Researcher: The target is a bacterial ribosomal subunit interface protein: MEIKYFAKNFQLTPQIEDYIDKKINKFLRLSKRILRARVELDFDPQFRDNKNFKVEIKLEVPGKDLCAVCQAKDLPLALDGVEKKMRAQLTDYKEKFIQKRRIKKEI

The starting design is an antibody Fv: VH: QVQLVQSGAEVKKPGASVKVSCKASGYTFTNYAINWVRQAPGQGLEWMGDIDMNSDKTQYDKKFQGRVTMTRDTSISTAYMELSRLRSDDTAVYYCARIMIRSEPGQGMDVWGQGTTVTVSS VL: DIQMTQSPSFLSASVGDRVTITCRASQGIIDFLAWYQQKPEKAPKRLIYAASNLDSGVPSRFSGSGSGTEFTLTISSLQPEDFATYYCQQNFLYPYTFGQGTKLEIK

Modelled complex:
């Protein structure tokens, strides 16, 4: 799976990119149909409530893009939050995909 | 034997430049980033930047941006750090150290050069 | 930038003592932390990587623990050759940063 990173106002290390790569590749356990991933990271000390890190993940799947966003006081918390939100969306996507296949077969 | 060997001590005047070399042996040079870390007399360690030995990509601490250039020559397994417009507070021991690229997270610098003393005085 | 704060800055102990040095990160770094030992006029030597993994050739009396923002280096039975300055260092985000150091003196 191709993963692209865009970081604003800070620079990712190779080690944290590998860490995020591993988190995103785990999504393949929920759906094998993920085509691409885009990870956007931003740091802004002006963000509200000292939640200075923002992470957005977009997954390209057949029929739609799935998008999750999380803001937190540090990058690990933002990554954990966005991961949790994305798992929920992938689970919903998988269930709807299975339902569509069952309906098609009945017809 | 894995080893990083640095060039010898240098004495410079303010406003000059210095270029320190770091020659690698005993390992696959292009699997690593070379980091440059300095230590002023009686002070702690200060990271200056790194260079990916495969891609030639560099990252510099903002403090040195515009004064430092890190390069490499893969044919002789050597990294270089050049610091320009030297001042007296650039007097330090300059170390090179390696970090393996795309390894397990949280590595750090497992092999260090012996250090190169750079003295900047008028 | 992620600040790394070590405690204590100076420590005097006897051979055989158990010694603990702490390191605090200004924000979460997961376990992206290494510990180094530096003897006078020598290059630093890595002791521990990823917070808790002992480097090869390092005596088993050294151990590391922690994650997030709080980390410890422990020497279970201090030896005369352990006289040195110890540094923690984060490699989570650029720029990499070191703690200010802990100088360990043996009585």
């Amino acid at each position: 799976m191709e993963i692209k990173y865009f970081a604003k106002n800070f620079q990712l290390t190779p080690q944290i990119e590998d860490y995020i790569d591993k988190k995103i590749n785990k999504f393949l356990r929920l759906s094998k149909r993920i085509l691409r991933a885009r990870v956007e990271l931003d740091f802004d000390p002006q963000f509200r409530d000292n939640k200075n890190f923002k992470v957005e993940i977009k997954l390209e799947v057949p029929g739609k893009d799935l998008c999750a966003v999380c803001q937190a006081k540090d990058l690990p918390l933002a990554l954990d939050g966005v991961e949790k939100k994305m798992r929920a969306q992938l689970t919903d996507y998988k269930e709807k995909f299975i339902q569509k296949r069952r309906i098609k077969k009945e017809i | 034997q894995v080893q990083l060997v640095q060039s010898g001590a240098e004495v410079k005047k303010p406003g000059a430049s210095v270029k320190v070399s770091c020659k690698a042996s005993g390992y696959t040079f292009t699997n690593y980033a070379i980091n440059w870390v300095r230590q002023a007399p009686g002070q702690g360690l200060e990271w200056m930047g790194d260079i990916d030995m495969n891609s030639d990509k560099t990252q510099y601490d903002k403090k040195f941006q515009g004064r430092v250039t890190m390069t490499r020559d893969t044919s002789i397994s050597t990294a270089y750090m050049e610091l320009s417009r030297l001042r007296s507070d650039d007097t330090a021991v300059y170390y090179c150290a390696r970090i393996m690229i795309r390894s397990e997270p949280g590595q750090g610098m497992d092999v260090w050069g012996q250090g190169t003393t750079v003295t900047v005085s008028s | 930038d992620i600040q790394m704060t070590q405690s204590p800055s100076f420590l005097s102990a006897s051979v055989g003592d158990r010694v603990t040095i702490t390191c605090r990160a200004s924000q979460g770094i997961i376990d992206f932390l290494a510990w180094y030992q530096q003897k006078p006029e020598k290059a630093p030597k890595r002791l521990i990587y990823a917070a808790s993994n002992l480097d090869s050739g390092v005596p088993s009396r050294f151990s590391g623990s922690g994650s997030g923002t709080e980390f410890t280096l422990t020497i279970s039975s201090l030896q005369p050759e352990d006289f040195a300055t110890y540094y923690c260092q984060q490699n989570f985000l650029y720029p990499y940063t070191f703690g200010q150091g802990t100088k360990l003196e043996i009585k």

How does it sit?

Modeller: The structures and the effects on binding are all computed predictions, not measurements. Binder residues are marked HC (heavy chain) or LC (light chain) and numbered sequentially along each chain.

LC Ile30, Phe32 and Phe92 cover a helical patch of target Gln15, Ile16, Tyr19, Leu75 and Pro76. LC Leu93, Tyr94 and Tyr96 lie along the target's Phe10 to Pro14 stretch, and the HC adds polar contacts.

Researcher: LC Gly28 makes a backbone hydrogen bond to target Asp74. What does aspartate in its place do?

Modeller: The modelled interaction gets weaker, and no reliable pose emerges. An acid may repel target Asp74, or the loop may need glycine's flexibility.

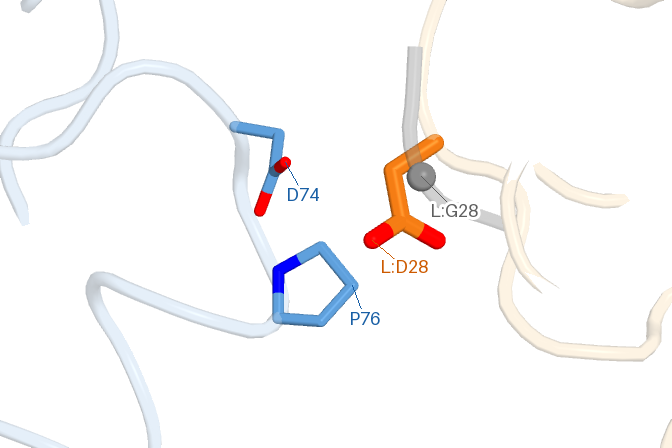
Aspartate (orange) in place of LC Gly28 (gray), with target Asp74 and Pro76 in blue. In every panel, a dashed line is a polar contact in that particular model; the description keeps to bonds found in a majority of the models.

Researcher: What about glutamate in place of LC Gly28, plus tyrosine in place of LC Phe32, which rests on target Gln15, Ile16 and Tyr19?

Modeller: This variant is predicted to weaken binding greatly, and its placement is uncertain. An acid near target Asp74 is again suspect, but the tyrosine could also contribute.

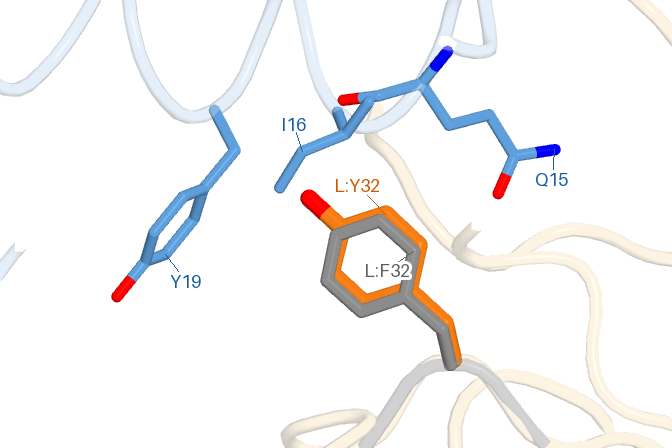
Tyrosine in place of LC Phe32, overlaid on the earlier pose with target Gln15, Ile16 and Tyr19.

Researcher: And serine in place of HC Arg102, which forms salt bridges with target Glu17 and Asp21?

Modeller: Predicted binding weakens, with no dependable pose. Short, neutral serine presumably cannot replace arginine's attraction to those acids.

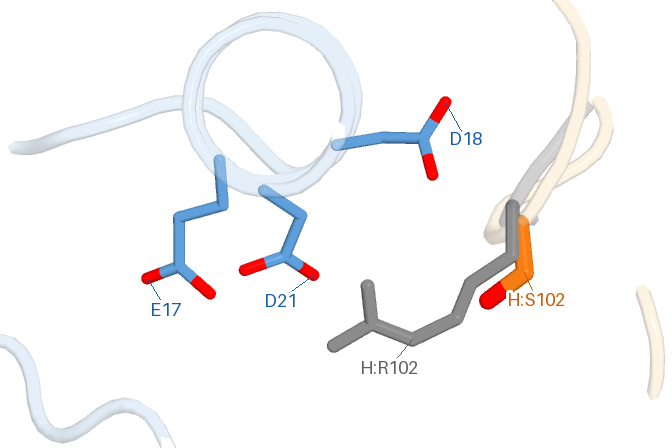
Serine in place of HC Arg102, with target Glu17, Asp18 and Asp21.

Researcher: Leucine in place of LC Asn91, which grazes target Thr13 and Gln15?

Modeller: The modelled interaction is about the same, so asparagine stays. Leucine only brushes target Gln15, probably burying too little surface to matter.

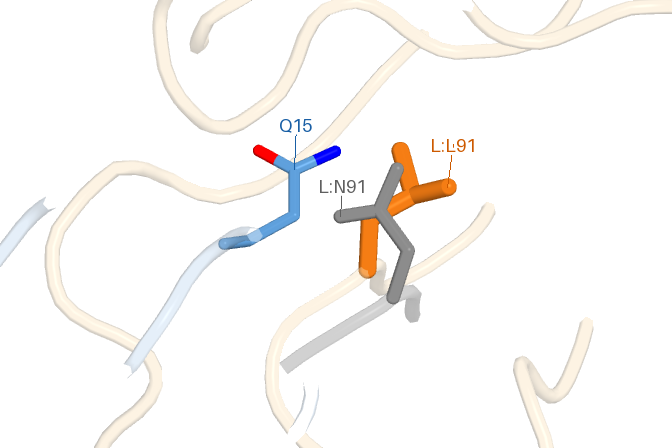
Leucine in place of LC Asn91, with target Gln15.

Researcher: LC Ile30 lies against target Tyr19 and Pro76, and LC Leu93 against target Phe10. What of tyrosine in place of Ile30 and serine in place of Leu93?

Modeller: Binding is predicted to be much weaker. Without a trustworthy pose, contacts cannot explain it, though serine would offer target Phe10 little nonpolar surface.

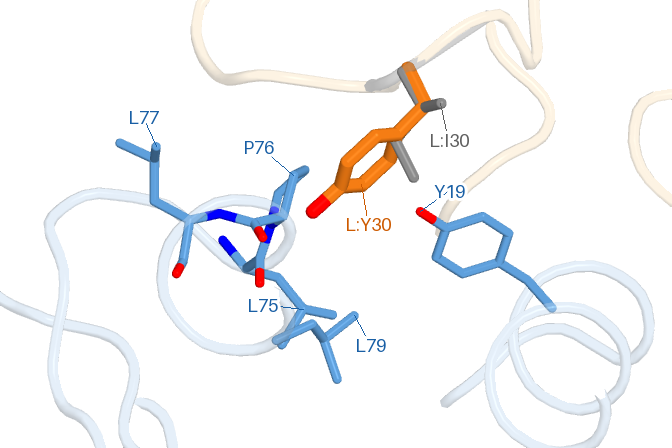
Tyrosine in place of LC Ile30, overlaid on the earlier pose with target Tyr19, Pro76 and Leu79.

Researcher: Suppose tyrosine in place of LC Ile30 comes with arginine in place of HC Lys57, which has no consistent target contact?

Modeller: The modelled interaction gets stronger, making this the best design so far. LC Tyr30 meets target Ile16, Tyr19, Pro76 and Asp80, hydrogen bonding to Asp80 and the Pro76 backbone. HC Arg57 merely skims target Gln11. Meanwhile, HC Arg102 loses its bridge to target Asp21, and HC Gly106 and Gln107 lose their backbone bonds to target Gln15.

The tyrosine's ring and hydroxyl plausibly outweigh those losses, although neither swap is isolated. Serine at LC 93 now looks the likelier cause of the previous drop.

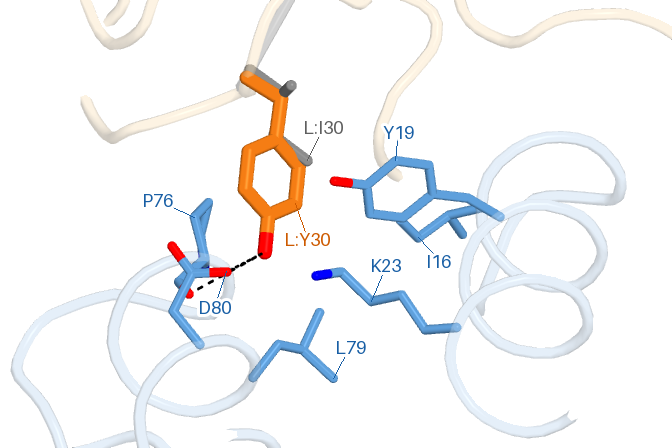
Tyrosine in place of LC Ile30, with target Ile16, Tyr19, Pro76 and Asp80.

Researcher: From there, what about leucine in place of HC Met100 and lysine in place of HC Pro105? The old residues just reach target Gln15 and Tyr19, respectively.

Modeller: The pair is predicted to strengthen binding, and both carry forward. The leucine hardly meets target Gln15 and the lysine has no regular partner, but HC Glu104 now leans on target Lys22. Removing proline may let the loop resettle; direct contacts don't explain the gain.

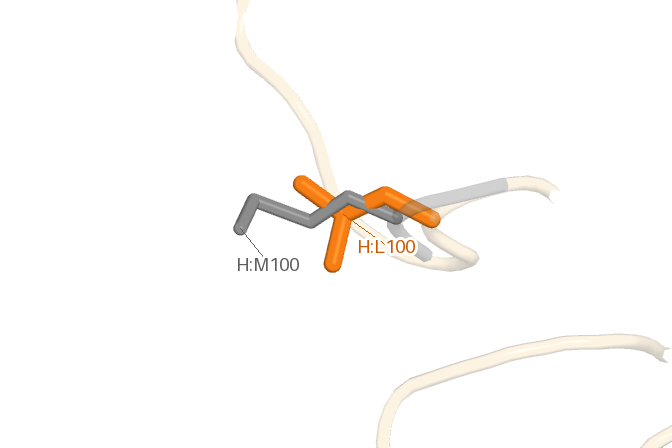
Leucine in place of HC Met100, with no target residue near enough to show.

Researcher: Then phenylalanine in place of that HC Glu104, with tyrosine in place of HC Gly106, which brushes target Gln15?

Modeller: Predicted binding is essentially unchanged, and neither is kept. Phenylalanine takes over the contact with target Lys22 and tyrosine only grazes Gln15, so the rings seem to add little.

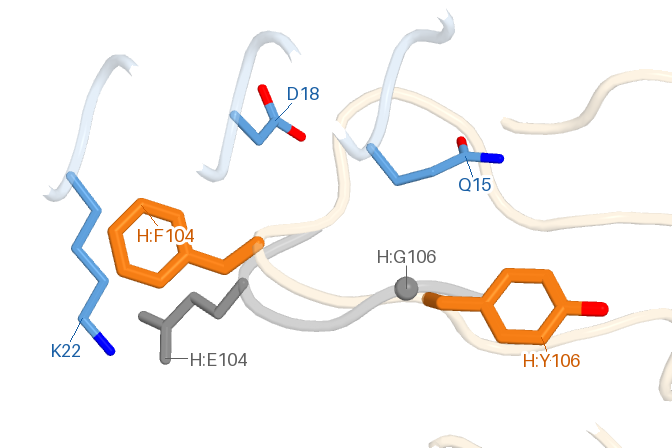
Phenylalanine in place of HC Glu104 and tyrosine in place of HC Gly106, with target Gln15, Asp18 and Lys22.

Researcher: And asparagine in place of HC Gly106, by itself?

Modeller: The modelled interaction strengthens, and this becomes the best design so far. HC Asn106 nestles against target Gln15 and makes a backbone hydrogen bond to it, while LC Asn91 closes in on the same residue. HC Glu104 lets go of target Lys22, and LC Tyr30 of target Ile16. A compact polar side chain may fit beside the glutamine better than glycine or bulky tyrosine.

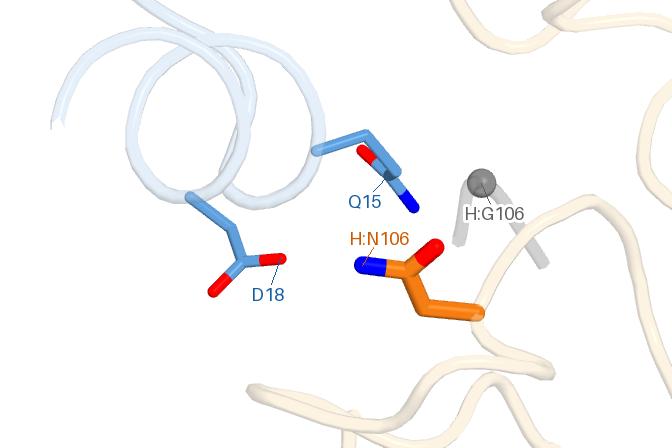
Asparagine in place of HC Gly106, with target Gln15 and Asp18.

Researcher: LC Phe92 covers target Ile16, Leu75 and Pro76, with a backbone bond to Thr13. LC Tyr94 rests on target Gln11 and Thr13. What about tyrosine in place of Phe92 and phenylalanine in place of Tyr94?

Modeller: Predicted binding weakens sharply. LC Tyr92 gains target Phe53 and a hydrogen bond to the Leu75 backbone but leaves Pro76, while LC Phe94 spans target Gln11 to Pro14. LC Gly28 and Tyr30 lose their hydrogen bonds to the target. The added hydroxyl may displace their loop, though either swap could be responsible.

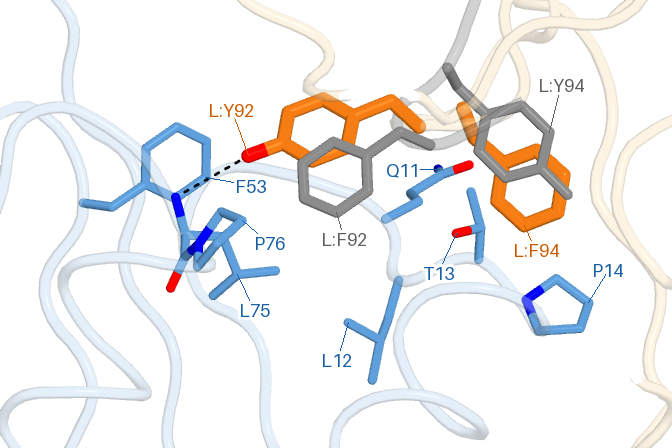
Tyrosine in place of LC Phe92 and phenylalanine in place of LC Tyr94, with target Gln11, Thr13, Phe53 and Leu75.

Researcher: Take asparagine in place of LC Gln27, which skims target Phe53, Asp74 and Leu75, with lysine in place of LC Leu93, the partner of target Phe10.

Modeller: The modelled interaction gets far weaker, and the pose is unresolved. A charge in leucine's nonpolar surroundings is a plausible cause, but the asparagine cannot be cleared.

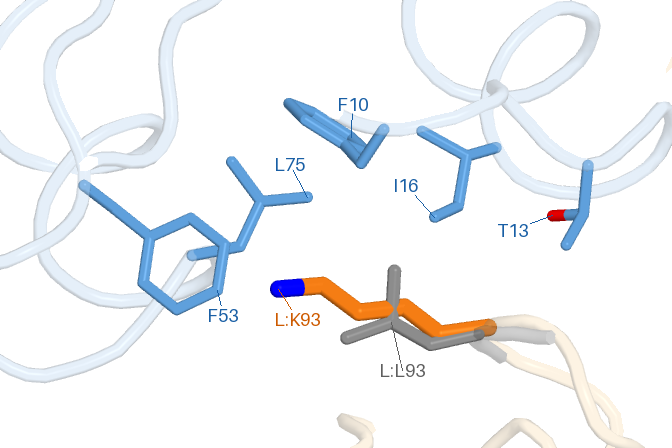
Lysine in place of LC Leu93, overlaid on the earlier pose with target Phe10, Phe53 and Leu75.

Researcher: How about methionine in place of LC Leu93, with glycine in place of HC Gln107, which lightly touches target Gln15?

Modeller: That is predicted to weaken binding. Methionine meets target Phe53 and Leu75 instead of Phe10, glycine makes no lasting contact, and LC Asn91 slips off target Gln15. Losing the Phe10 contact may matter, as may a looser HC loop.

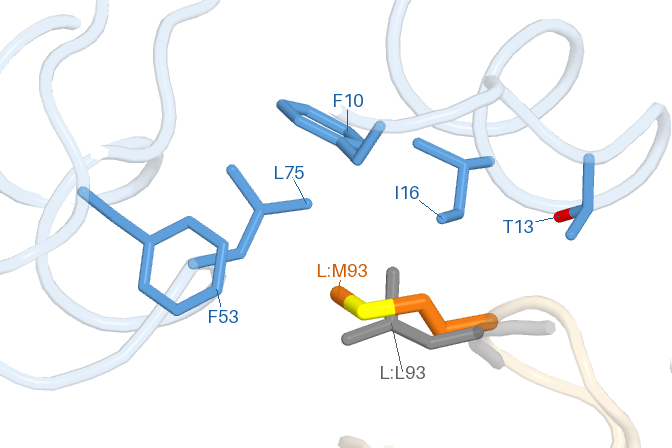
Methionine in place of LC Leu93, with target Phe10, Phe53 and Leu75.

Researcher: What of phenylalanine in place of LC Tyr30, which hydrogen bonds to target Pro76 and Asp80, and histidine in place of LC Phe92, on target Ile16, Leu75 and Pro76?

Modeller: Computed binding is much weaker. LC Phe30 touches target Ile16, Tyr19, Pro76 and Leu79 but lacks the hydrogen bonds. Histidine keeps the old partners, and LC Gln27 settles against target Phe53. Both the missing hydroxyl and a more polar ring on a nonpolar patch could be costly.

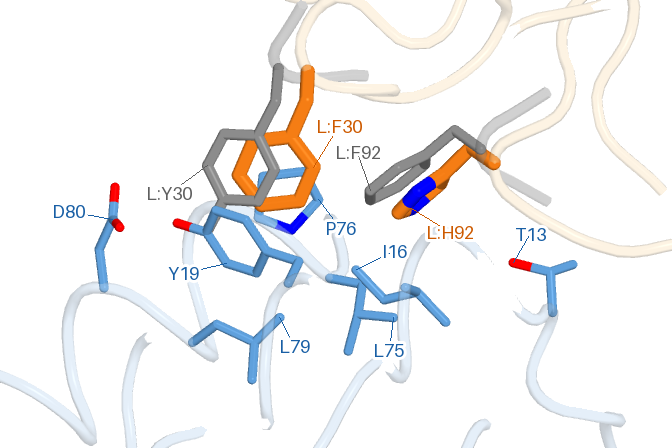
Phenylalanine in place of LC Tyr30 and histidine in place of LC Phe92, with target Ile16, Tyr19, Pro76 and Asp80.

Researcher: And tryptophan in place of LC Tyr30, with leucine in place of LC Asn91, now against target Gln15?

Modeller: The modelled interaction weakens. Tryptophan covers target Tyr19, Pro76 and Leu79 without tyrosine's hydrogen bonds, and leucine retains Gln15. Leucine made little difference in the starting design, so the lost hydroxyl is the likelier cause.

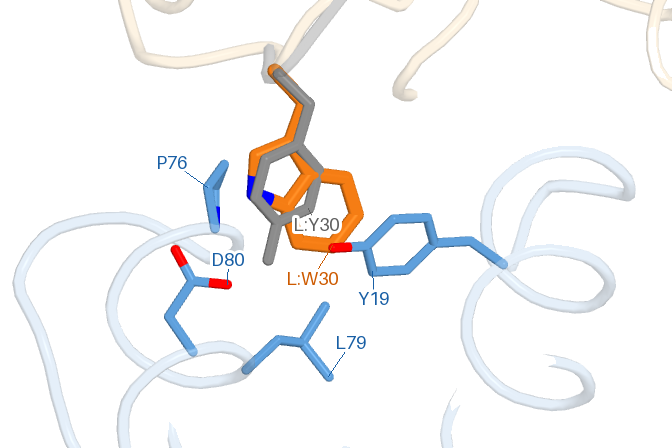
Tryptophan in place of LC Tyr30, with target Tyr19, Pro76, Leu79 and Asp80.

Researcher: Leucine in place of LC Ile29, which grazes target Pro76?

Modeller: Predicted binding holds about level, so isoleucine stays. Leucine makes the same glancing contact, as one might expect of so similar a side chain.

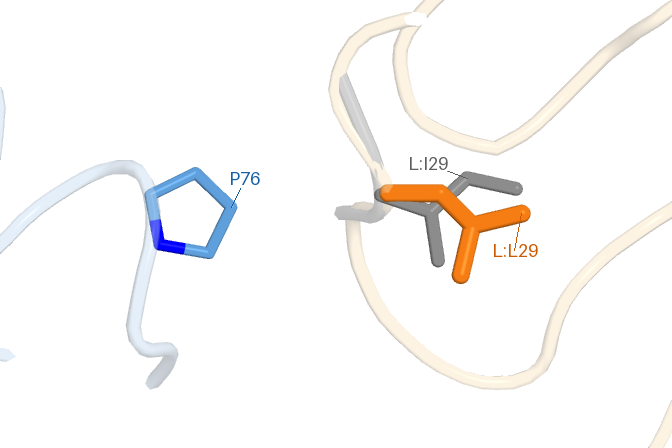
Leucine in place of LC Ile29, with target Pro76.

Researcher: What about serine in place of LC Tyr94, on target Gln11 and Thr13, and glutamine in place of LC Tyr96, which touches target Thr13 and hydrogen bonds to Gln15?

Modeller: This variant is predicted to weaken binding. Glutamine preserves those contacts, while serine leaves target Thr13 but stays on Gln11, adding a bond between backbones. HC Arg57 gains a salt bridge to target Glu17, HC Gln59 bonds to the target's Leu12 backbone, and HC Ile99 meets target Gln15 as LC Asn91 leaves it. The new contacts apparently cannot make up for the lost aromatic surface.

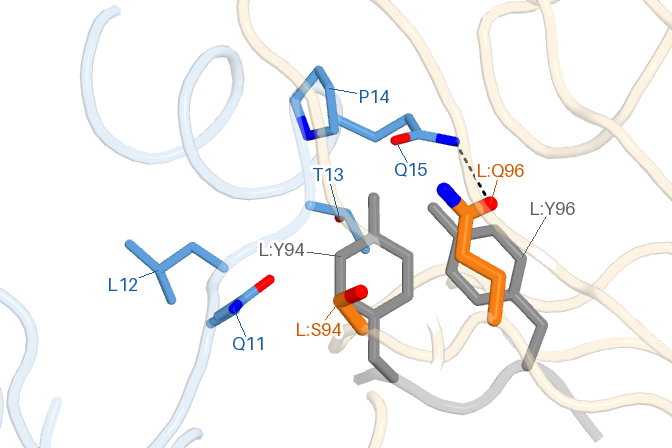
Serine in place of LC Tyr94 and glutamine in place of LC Tyr96, with target Gln11 through Gln15.

Researcher: Which design is best overall?

Modeller: The one carrying LC Tyr30 with HC Arg57, Leu100, Lys105 and Asn106. Its modelled interaction is far stronger than the starting design's, with moderate confidence in the interface. Its sequence is: VH: QVQLVQSGAEVKKPGASVKVSCKASGYTFTNYAINWVRQAPGQGLEWMGDIDMNSDRTQYDKKFQGRVTMTRDTSISTAYMELSRLRSDDTAVYYCARILIRSEKNQGMDVWGQGTTVTVSS VL: DIQMTQSPSFLSASVGDRVTITCRASQGIYDFLAWYQQKPEKAPKRLIYAASNLDSGVPSRFSGSGSGTEFTLTISSLQPEDFATYYCQQNFLYPYTFGQGTKLEIK

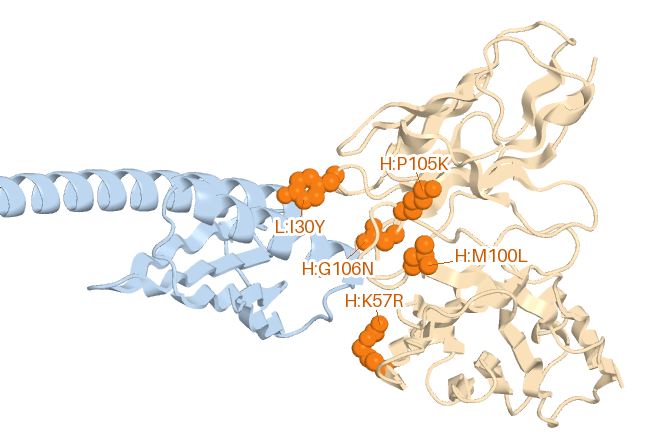
The final complex, with the target pale blue, the binder pale orange and the changed side chains as orange spheres.

Researcher: So what does this target want from a binder?

Modeller: The predictions favor aromatic LC side chains over the target's Ile16, Tyr19, Leu75 and Pro76 patch: phenylalanines at 32 and 92, and tyrosine at 30, whose hydroxyl can reach target Asp80 and the Pro76 backbone. They also favor LC Leu93 against target Phe10, LC Tyr94 and Tyr96 around target Thr13, and a compact polar HC Asn106 beside target Gln15.

They disfavor acids at LC 28, serine at HC 102, more polar rings at LC 92, and polar or charged residues at LC 93. Many of these preferences rest on paired swaps, so each position's share remains an inference.